# Binder substitutions against an antibiotic biosynthesis monooxygenase

The target is the antibiotic biosynthesis monooxygenase of a Verrucomicrobiae bacterium.

Target sequence: MLAIIVHIKAKPDCIEPLLEALADNAKHSNQEPGCHKWEYSRRLDDPTEFAIYEIYDDADAFQAHLDSDHFKRWFAVAPTLWESKESGRYEVL

Starting binder: SKKKLKRLIHKILLKIIKIAIKIVKKIIKKAKKDGADPKDIKLLKSYLSDLEELYEFVSRNGDNYSAAPVIKVLLDILGKVIKLVIKIAKKR

Predicted structure:
Amino acid sequence: MLAIIVHIKAKPDCIEPLLEALADNAKHSNQEPGCHKWEYSRRLDDPTEFAIYEIYDDADAFQAHLDSDHFKRWFAVAPTLWESKESGRYEVL
Amino acid sequence: SKKKLKRLIHKILLKIIKIAIKIVKKIIKKAKKDGADPKDIKLLKSYLSDLEELYEFVSRNGDNYSAAPVIKVLLDILGKVIKLVIKIAKKR
Repeated sequence: MLAIIVHIKAKPDCIEPLLEALADNAKHSNQEPGCHKWEYSRRLDDPTEFAIYEIYDDADAFQAHLDSDHFKRWFAVAPTLWESKESGRYEVL
Repeated sequence: SKKKLKRLIHKILLKIIKIAIKIVKKIIKKAKKDGADPKDIKLLKSYLSDLEELYEFVSRNGDNYSAAPVIKVLLDILGKVIKLVIKIAKKR
């Protein structure tokens, strides 16, 4: 299985719209047949930092996520809401 | 026609994003050479990654997307790059 781990540093004034975008993405991503998990969390010692943990069947399932309508909605808004974003792809052991 | 205009805008956006990627790569190379703070280099690399993801998004969708949100994202990324370049230059 494929894991995606994302770290977001939000713009301070964009936390609420970021939370709305995260909620929409999580709701629809967890309904994808190839998505096992799509979870988001706020850092305990910094309320402007968020993490996303995503698990897919494989790279084709992740590509289906990237092609989805909810990903297109997310990508149209979310990059304008963060100061920075880092992500990586991992093999689930 | 409206369809021809969307295809032209799509081709122009791909070229602009590709040029932006090349420029940011050169900025990172120069910043490394000039001994910029590693945290600033890492941040520049995250903006490069955002541009690369934007390029892939536009490429995957052909002309089947709204150009205005894509342009807004592009301008936001470039604004952050410019601010960071200015910060690095003022480090002296």

All structures and binding effects described here are computed predictions, not measurements.

## Helices 2 and 3 of the binder

What happens when the starting binder has valine in place of Lys42 and tyrosine in place of Phe57 on helix 2, plus glycine in place of Lys80 on helix 3?

Result: Predicted affinity falls sharply. Lys42 had a salt bridge to target Glu86, Phe57 lay against target Lys72 and Phe75, and Lys80 hydrogen-bonded to the backbone of target Trp82. No reliable complex emerges, so new contacts are unknown and the start remains the running best.

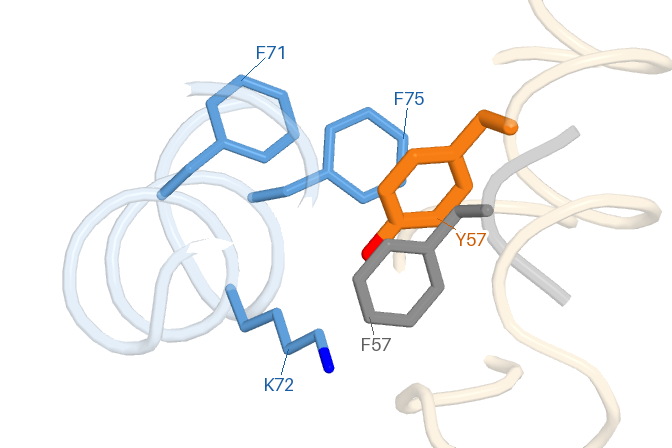
Tyrosine in place of Phe57 near target Phe71, Lys72 and Phe75, with the old side chain gray, the new one orange and target residues blue. In every panel, a dashed line is a polar contact in that particular model; the text follows the consensus of the predictions, so the two can differ.

How does a candidate fare with glutamate in place of Asp50 and leucine in place of Glu53, both on helix 2?

Result: It comes out far behind in the prediction, with no dependable placement. Both original acids paired with target Lys85, and Asp50 hydrogen-bonded to target Trp82. Removing one charge and extending the other may disrupt this cluster.

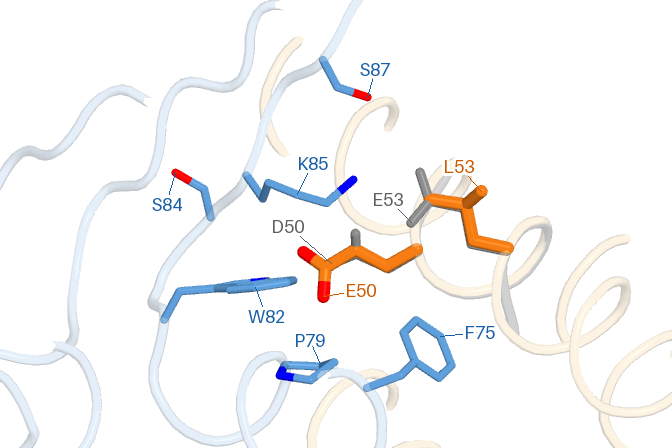
Glutamate 50 and leucine 53, overlaid on the earlier pose, near target Phe75, Trp82 and Lys85.

What if helix 2 carries histidine in place of Leu43, leucine in place of Glu53 and valine in place of Leu54?

Result: The calculation strongly disfavors this candidate and cannot position it with confidence. Leu43 only grazed the target, but Glu53 and Leu54 both rested on target Phe75. Valine's shorter reach and the missing charge are both plausible costs.

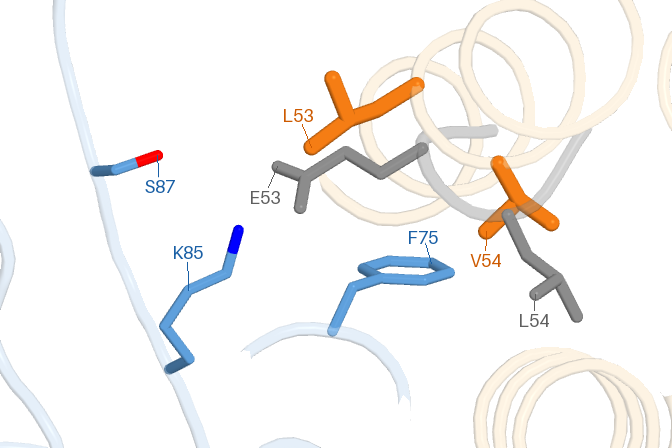
Leucine 53 and valine 54 near target Phe75 and Lys85.

What follows from aspartate in place of Glu53 and tryptophan in place of Phe57?

Result: This is a much poorer predicted binder, and its orientation is uncertain. Aspartate keeps the charge that faced target Lys85, while the larger tryptophan ring might crowd target Lys72 and Phe75.

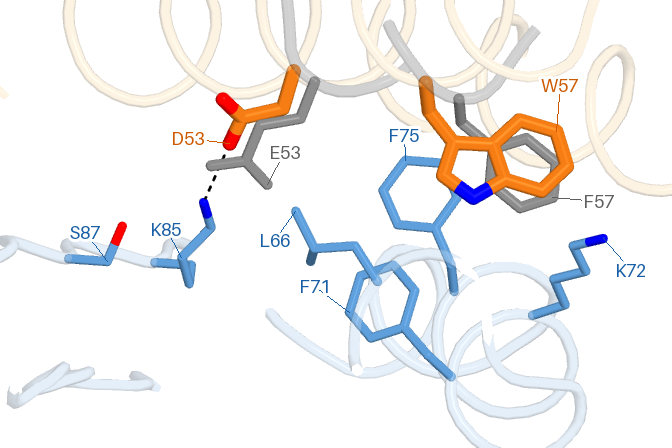
Tryptophan 57 and aspartate 53 near target Lys72, Phe75 and Lys85.

How does the binder respond to proline in place of Glu53, isoleucine in place of Asn61 on the same helix, and histidine in place of Lys80?

Result: The modelled interface deteriorates severely, leaving no trustworthy arrangement. Proline tends to break helices, and isoleucine cannot reproduce the side-chain hydrogen bond from Asn61 to target Lys72, though neither change is tested alone.

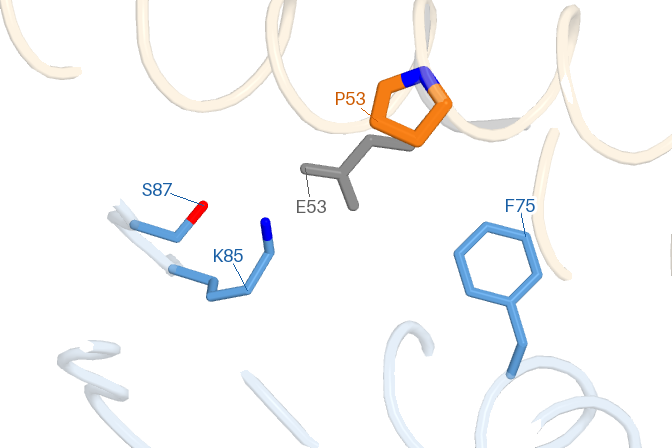
Proline 53, overlaid on the earlier pose, near target Phe75 and Lys85.

What about tyrosine in place of Lys42 and asparagine in place of Arg60, toward opposite ends of helix 2?

Result: Predicted affinity drops steeply, and the binder finds no clear seat. Arg60 leaned on target Leu66 and paired with target Asp67. Neutral replacements can form neither that salt bridge nor the one to target Glu86, a likely cost.

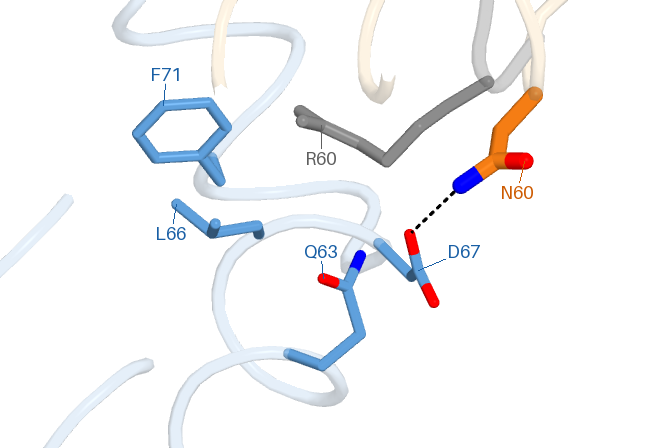
Asparagine 60 near target Gln63, Leu66 and Asp67.

Where do leucine in place of Lys42 and aspartate in place of Phe57 leave the binder?

Result: It lands far behind in the prediction, without a credible complex. Leucine offers target Glu86 no opposite charge, and a short, charged aspartate may be poorly accommodated beside the ring of target Phe75.

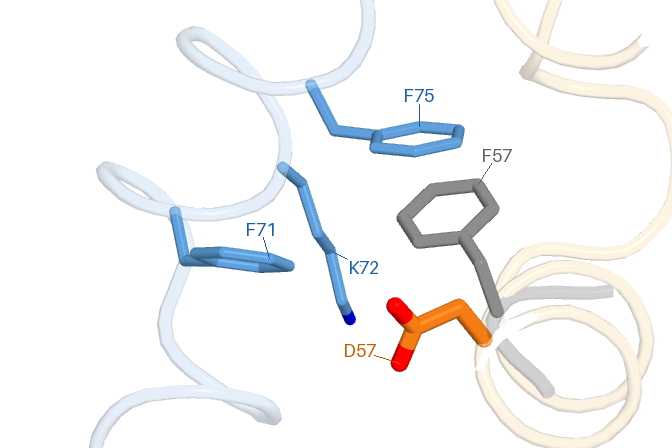
Aspartate 57 near target Phe71, Lys72 and Phe75.

What is the effect of isoleucine in place of Glu53 with glutamine in place of Lys80?

Result: The pair is heavily disfavored by the calculation, and its placement is unresolved. Isoleucine cannot pair with target Lys85. Glutamine can donate hydrogen bonds, but may not reach the backbone of target Trp82 as lysine did.

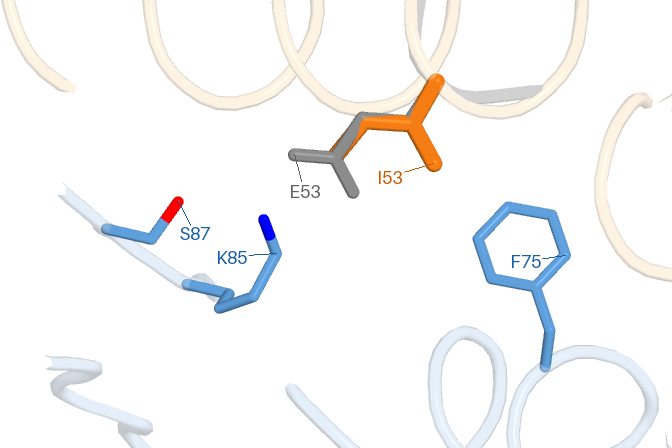
Isoleucine 53, overlaid on the earlier pose, near target Phe75 and Lys85.

## The target's strand and the neighboring helix

How does helix 2 fare with alanine in place of Ser46 and valine in place of Tyr47?

Result: The candidate is a far poorer predicted binder, with no reliable fit. Ser46 merely brushed target Ser84 and Lys85, whereas Tyr47 hydrogen-bonded to the backbone of target Glu83 in the strand. Both hydroxyl groups disappear, so the cause is ambiguous.

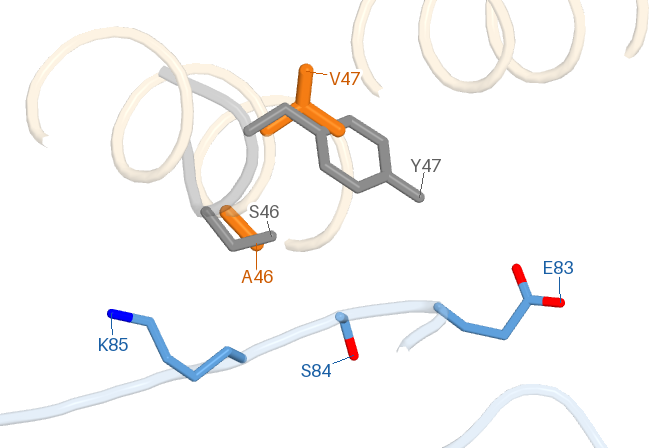
Alanine 46 and valine 47 near target Glu83, Ser84 and Lys85.

What comes of glutamine in place of Asn61 and histidine in place of Lys80?

Result: Predicted affinity falls a long way, and the complex is ill defined. Both replacements are polar, but their different reach may spoil the hydrogen bonds to target Lys72 and Trp82.

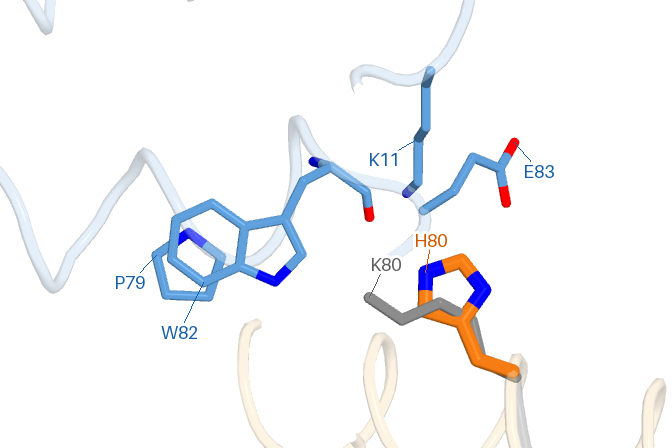
Histidine 80, overlaid on the earlier pose, near target Trp82 and Glu83.

What if the binder has lysine in place of Glu53 and, on helix 3, glutamine in place of Pro69?

Result: The calculation strongly disfavors the candidate and settles on no firm position. The new lysine would probably repel target Lys85, the acid's former partner. Pro69, which sat against target Ala76, is gone too.

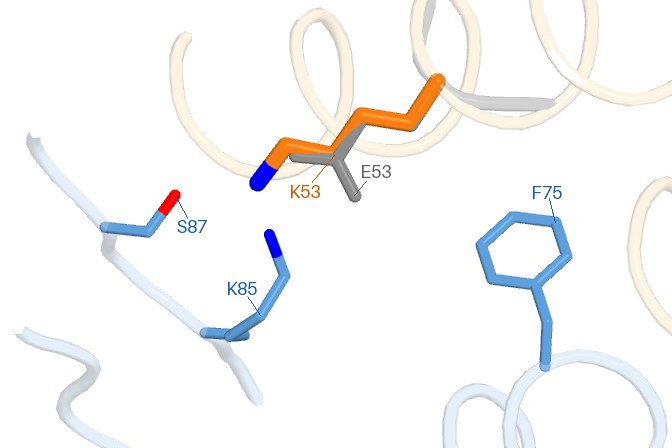
Lysine 53, overlaid on the earlier pose, near target Phe75 and Lys85.

How do alanine in place of Phe57 and, on helix 3, glutamate in place of Lys72 and asparagine in place of Asp76 perform together?

Result: The modelled interface deteriorates greatly, with no convincing geometry. Binder Lys72 and Asp76 both touched target Thr80, and Asp76 paired with target Lys11. Losing that salt bridge, reversing a charge or trimming position 57 could each contribute.

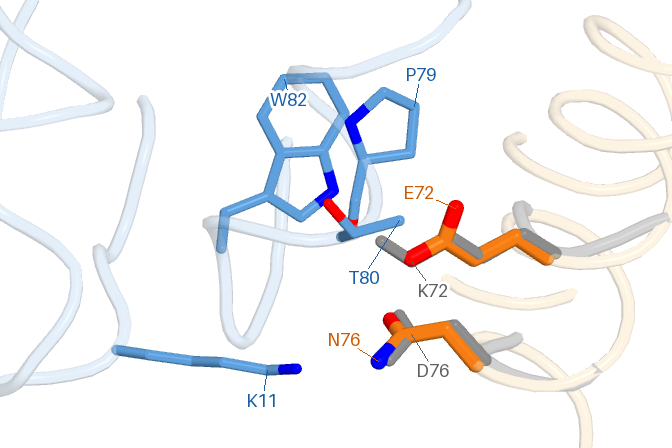
Asparagine 76 and glutamate 72 near target Lys11 and Thr80.

What happens with asparagine in place of His10 on helix 1 and isoleucine in place of Val73 on helix 3?

Result: This candidate comes out ahead in the prediction and becomes the running best. Position 10 has no lasting target contact either way. Valine touched target Pro79, while isoleucine, one carbon larger, also reaches target Phe75. Fuller hydrophobic packing may explain the gain, although Tyr47 loses its hydrogen bond and Asp76 its contact with target Thr80.

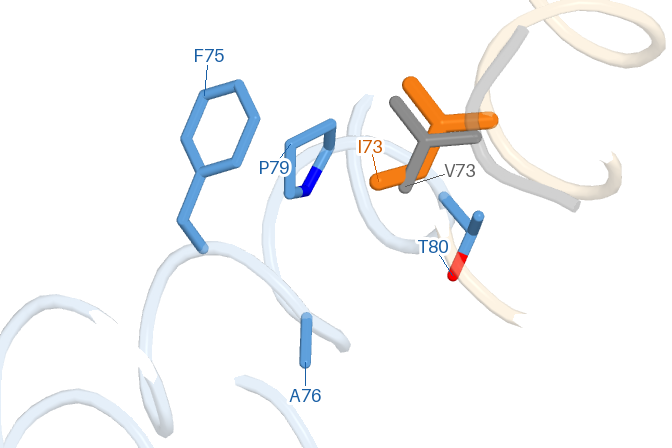
Isoleucine 73 near target Phe75 and Pro79.

## Around target Phe75, Lys85 and Glu86

How does this running best respond to arginine in place of Tyr47 and tyrosine in place of Glu53?

Result: Predicted affinity plunges, and no dependable complex forms. Tyr47 now only skimmed target Glu83, but Glu53 still paired with target Lys85. A neutral ring sacrifices that pairing, and arginine may bring unwelcome positive charge nearby.

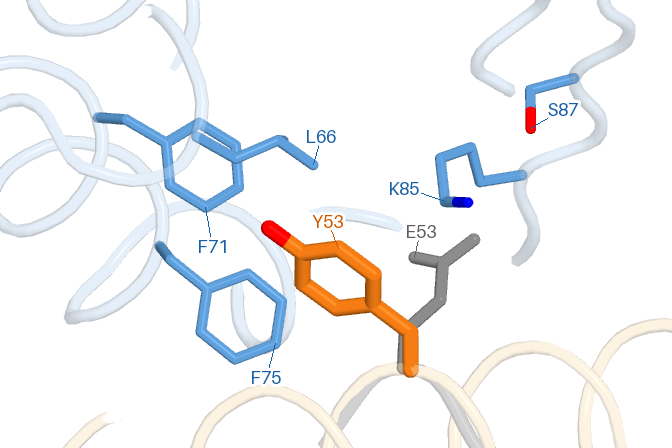
Tyrosine 53, overlaid on the earlier pose, near target Phe75 and Lys85.

What about arginine in place of Lys42 and tyrosine in place of Leu54?

Result: This is a much poorer predicted binder. Tyr54 keeps leucine's contact with target Phe75, hydrogen-bonds to its backbone and reaches target Pro79, while Tyr47 regains its bond. However, position 42 loses target Glu86, Asp50 its bond to target Trp82, binder Lys72 its contact with target Thr80, and Ile73 trades target Phe75 for Ala76. The bulky ring may displace its neighbors.

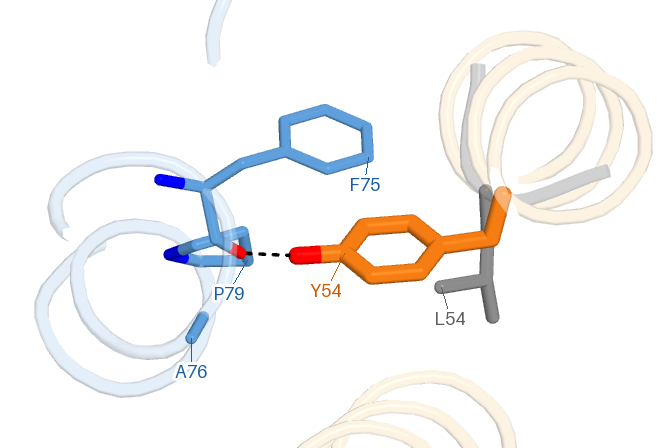
Tyrosine 54 near target Phe75, Ala76 and Pro79.

What follows from arginine in place of Lys42 with aspartate in place of Glu53?

Result: The modelled interface improves, making this the running best. Arg42 keeps the salt bridge to target Glu86 and also lies against it. Asp53 keeps target Lys85 while touching target Phe75, and Asp50 settles against target Trp82. Both substitutions appeared in disfavored candidates, which suggests that their companions there, Tyr54 and Trp57, were the problem.

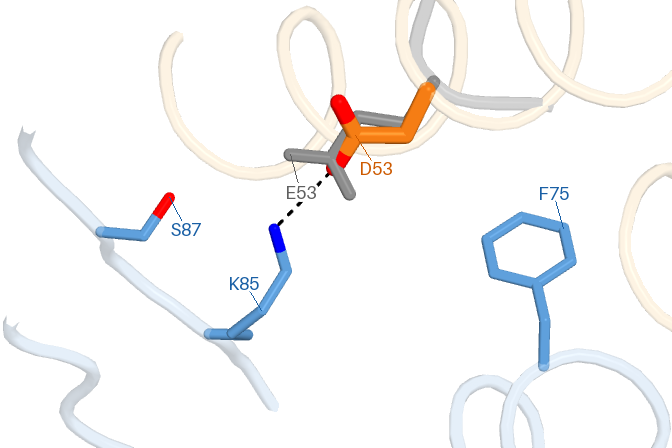
Aspartate 53 near target Phe75 and Lys85.

## The face along the target's helices

What is the effect of asparagine in place of Lys2 on helix 1 and arginine in place of binder Lys72?

Result: Predicted affinity is essentially unchanged, and the running best stays. Position 2 makes no persistent contact before or after, and arginine rests on target Thr80 just as lysine did.

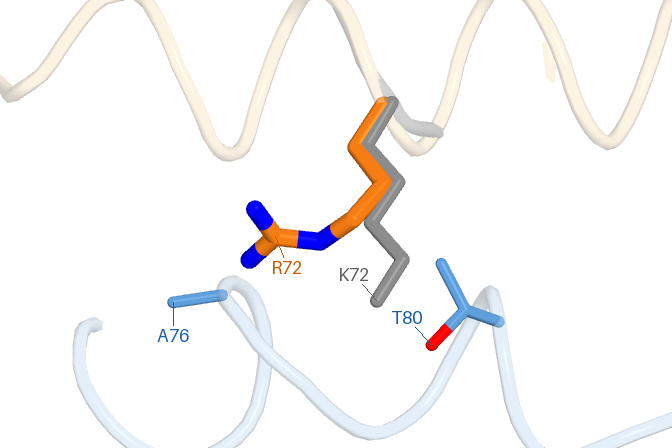
Arginine 72 near target Ala76 and Thr80.

And with valine in place of Ile71 on helix 3, again alongside arginine in place of Lys72?

Result: The candidate comes out about level in the prediction and is not carried forward. Neither side chain at 71 engages the target steadily, and position 72 keeps target Thr80, so the two long, basic residues seem interchangeable here.

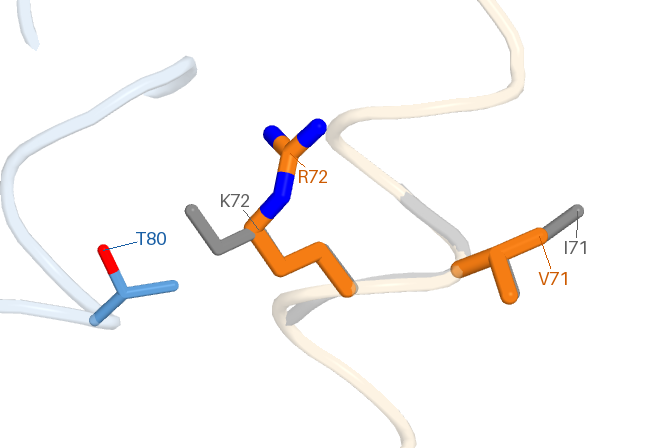
Arginine 72 and valine 71 with target Thr80.

How does the binder fare with glutamine in place of Phe57, aspartate in place of Pro69 and arginine in place of Lys72?

Result: The calculation favors this candidate, which becomes the running best. Where phenylalanine lay on target Lys72 and Phe75, Gln57 contacts target Phe71 and Phe75 and hydrogen-bonds to the backbone of target Leu66. Asp69 only grazes target Ala76, and Arg72 keeps target Thr80.

Asn61 switches its hydrogen bond from target Lys72 to Asp67, Asn64 bonds to that lysine instead, and Lys80 loses a bond to the backbone of target Glu83. Glutamine's combination of packing and hydrogen bonding may explain the gain, but Asp69 could share the credit.

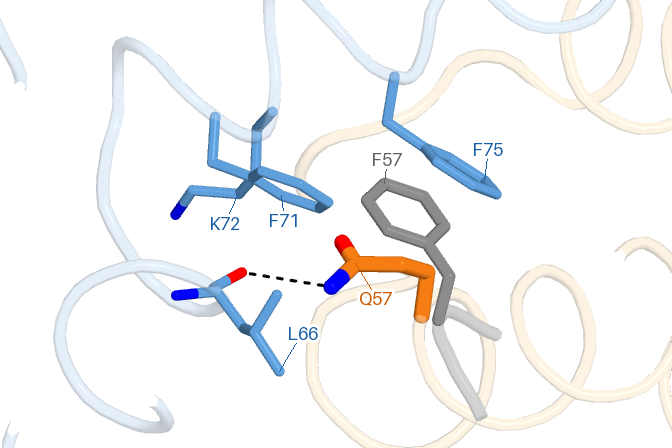
Glutamine 57 near target Leu66, Phe71, Lys72 and Phe75.

## What this target wants from a binder

The best design overall, a far better predicted binder than the start, carries Asn10, Arg42, Asp53, Gln57, Asp69, Arg72 and Ile73.

Final binder: SKKKLKRLINKILLKIIKIAIKIVKKIIKKAKKDGADPKDIRLLKSYLSDLEDLYEQVSRNGDNYSAADVIRILLDILGKVIKLVIKIAKKR

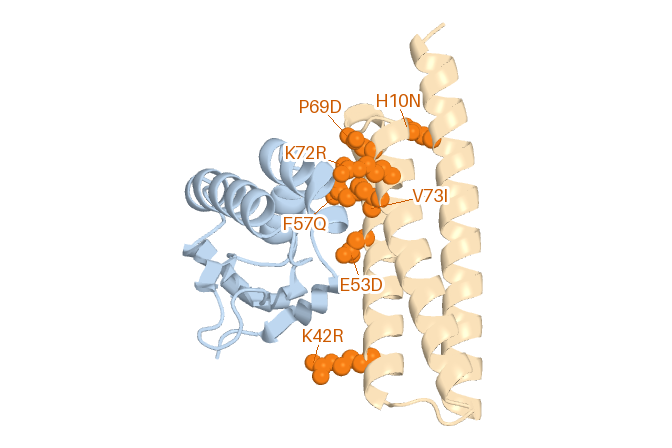
The whole final complex, target pale blue and binder pale orange, with side chains that differ from the start as orange spheres.

The predictions favor moderately sized hydrophobic side chains against the target's helical patch: Leu54 on target Phe75, and Ile73 on target Ala76 and Pro79. Binder Tyr65 also covers target Lys72, Phe75 and Ala76. At position 57 they favor a design with glutamine, which both packs and reaches the target's backbone.

Around this patch they favor complementary charges: acids at 50 and 53 for target Lys85, an acid at 76 for target Lys11, and bases at 42 and 60 for target Glu86 and Asp67. Tyr47, Asn61, Asn64 and Lys80 supply hydrogen bonds, and either lysine or arginine serves at 72.

The predictions disfavor candidates that remove these charges, replace Lys80, put tyrosine at 54, or put tyrosine, tryptophan, aspartate or alanine at 57. Every candidate combines substitutions, so these preferences are inferences about individual positions.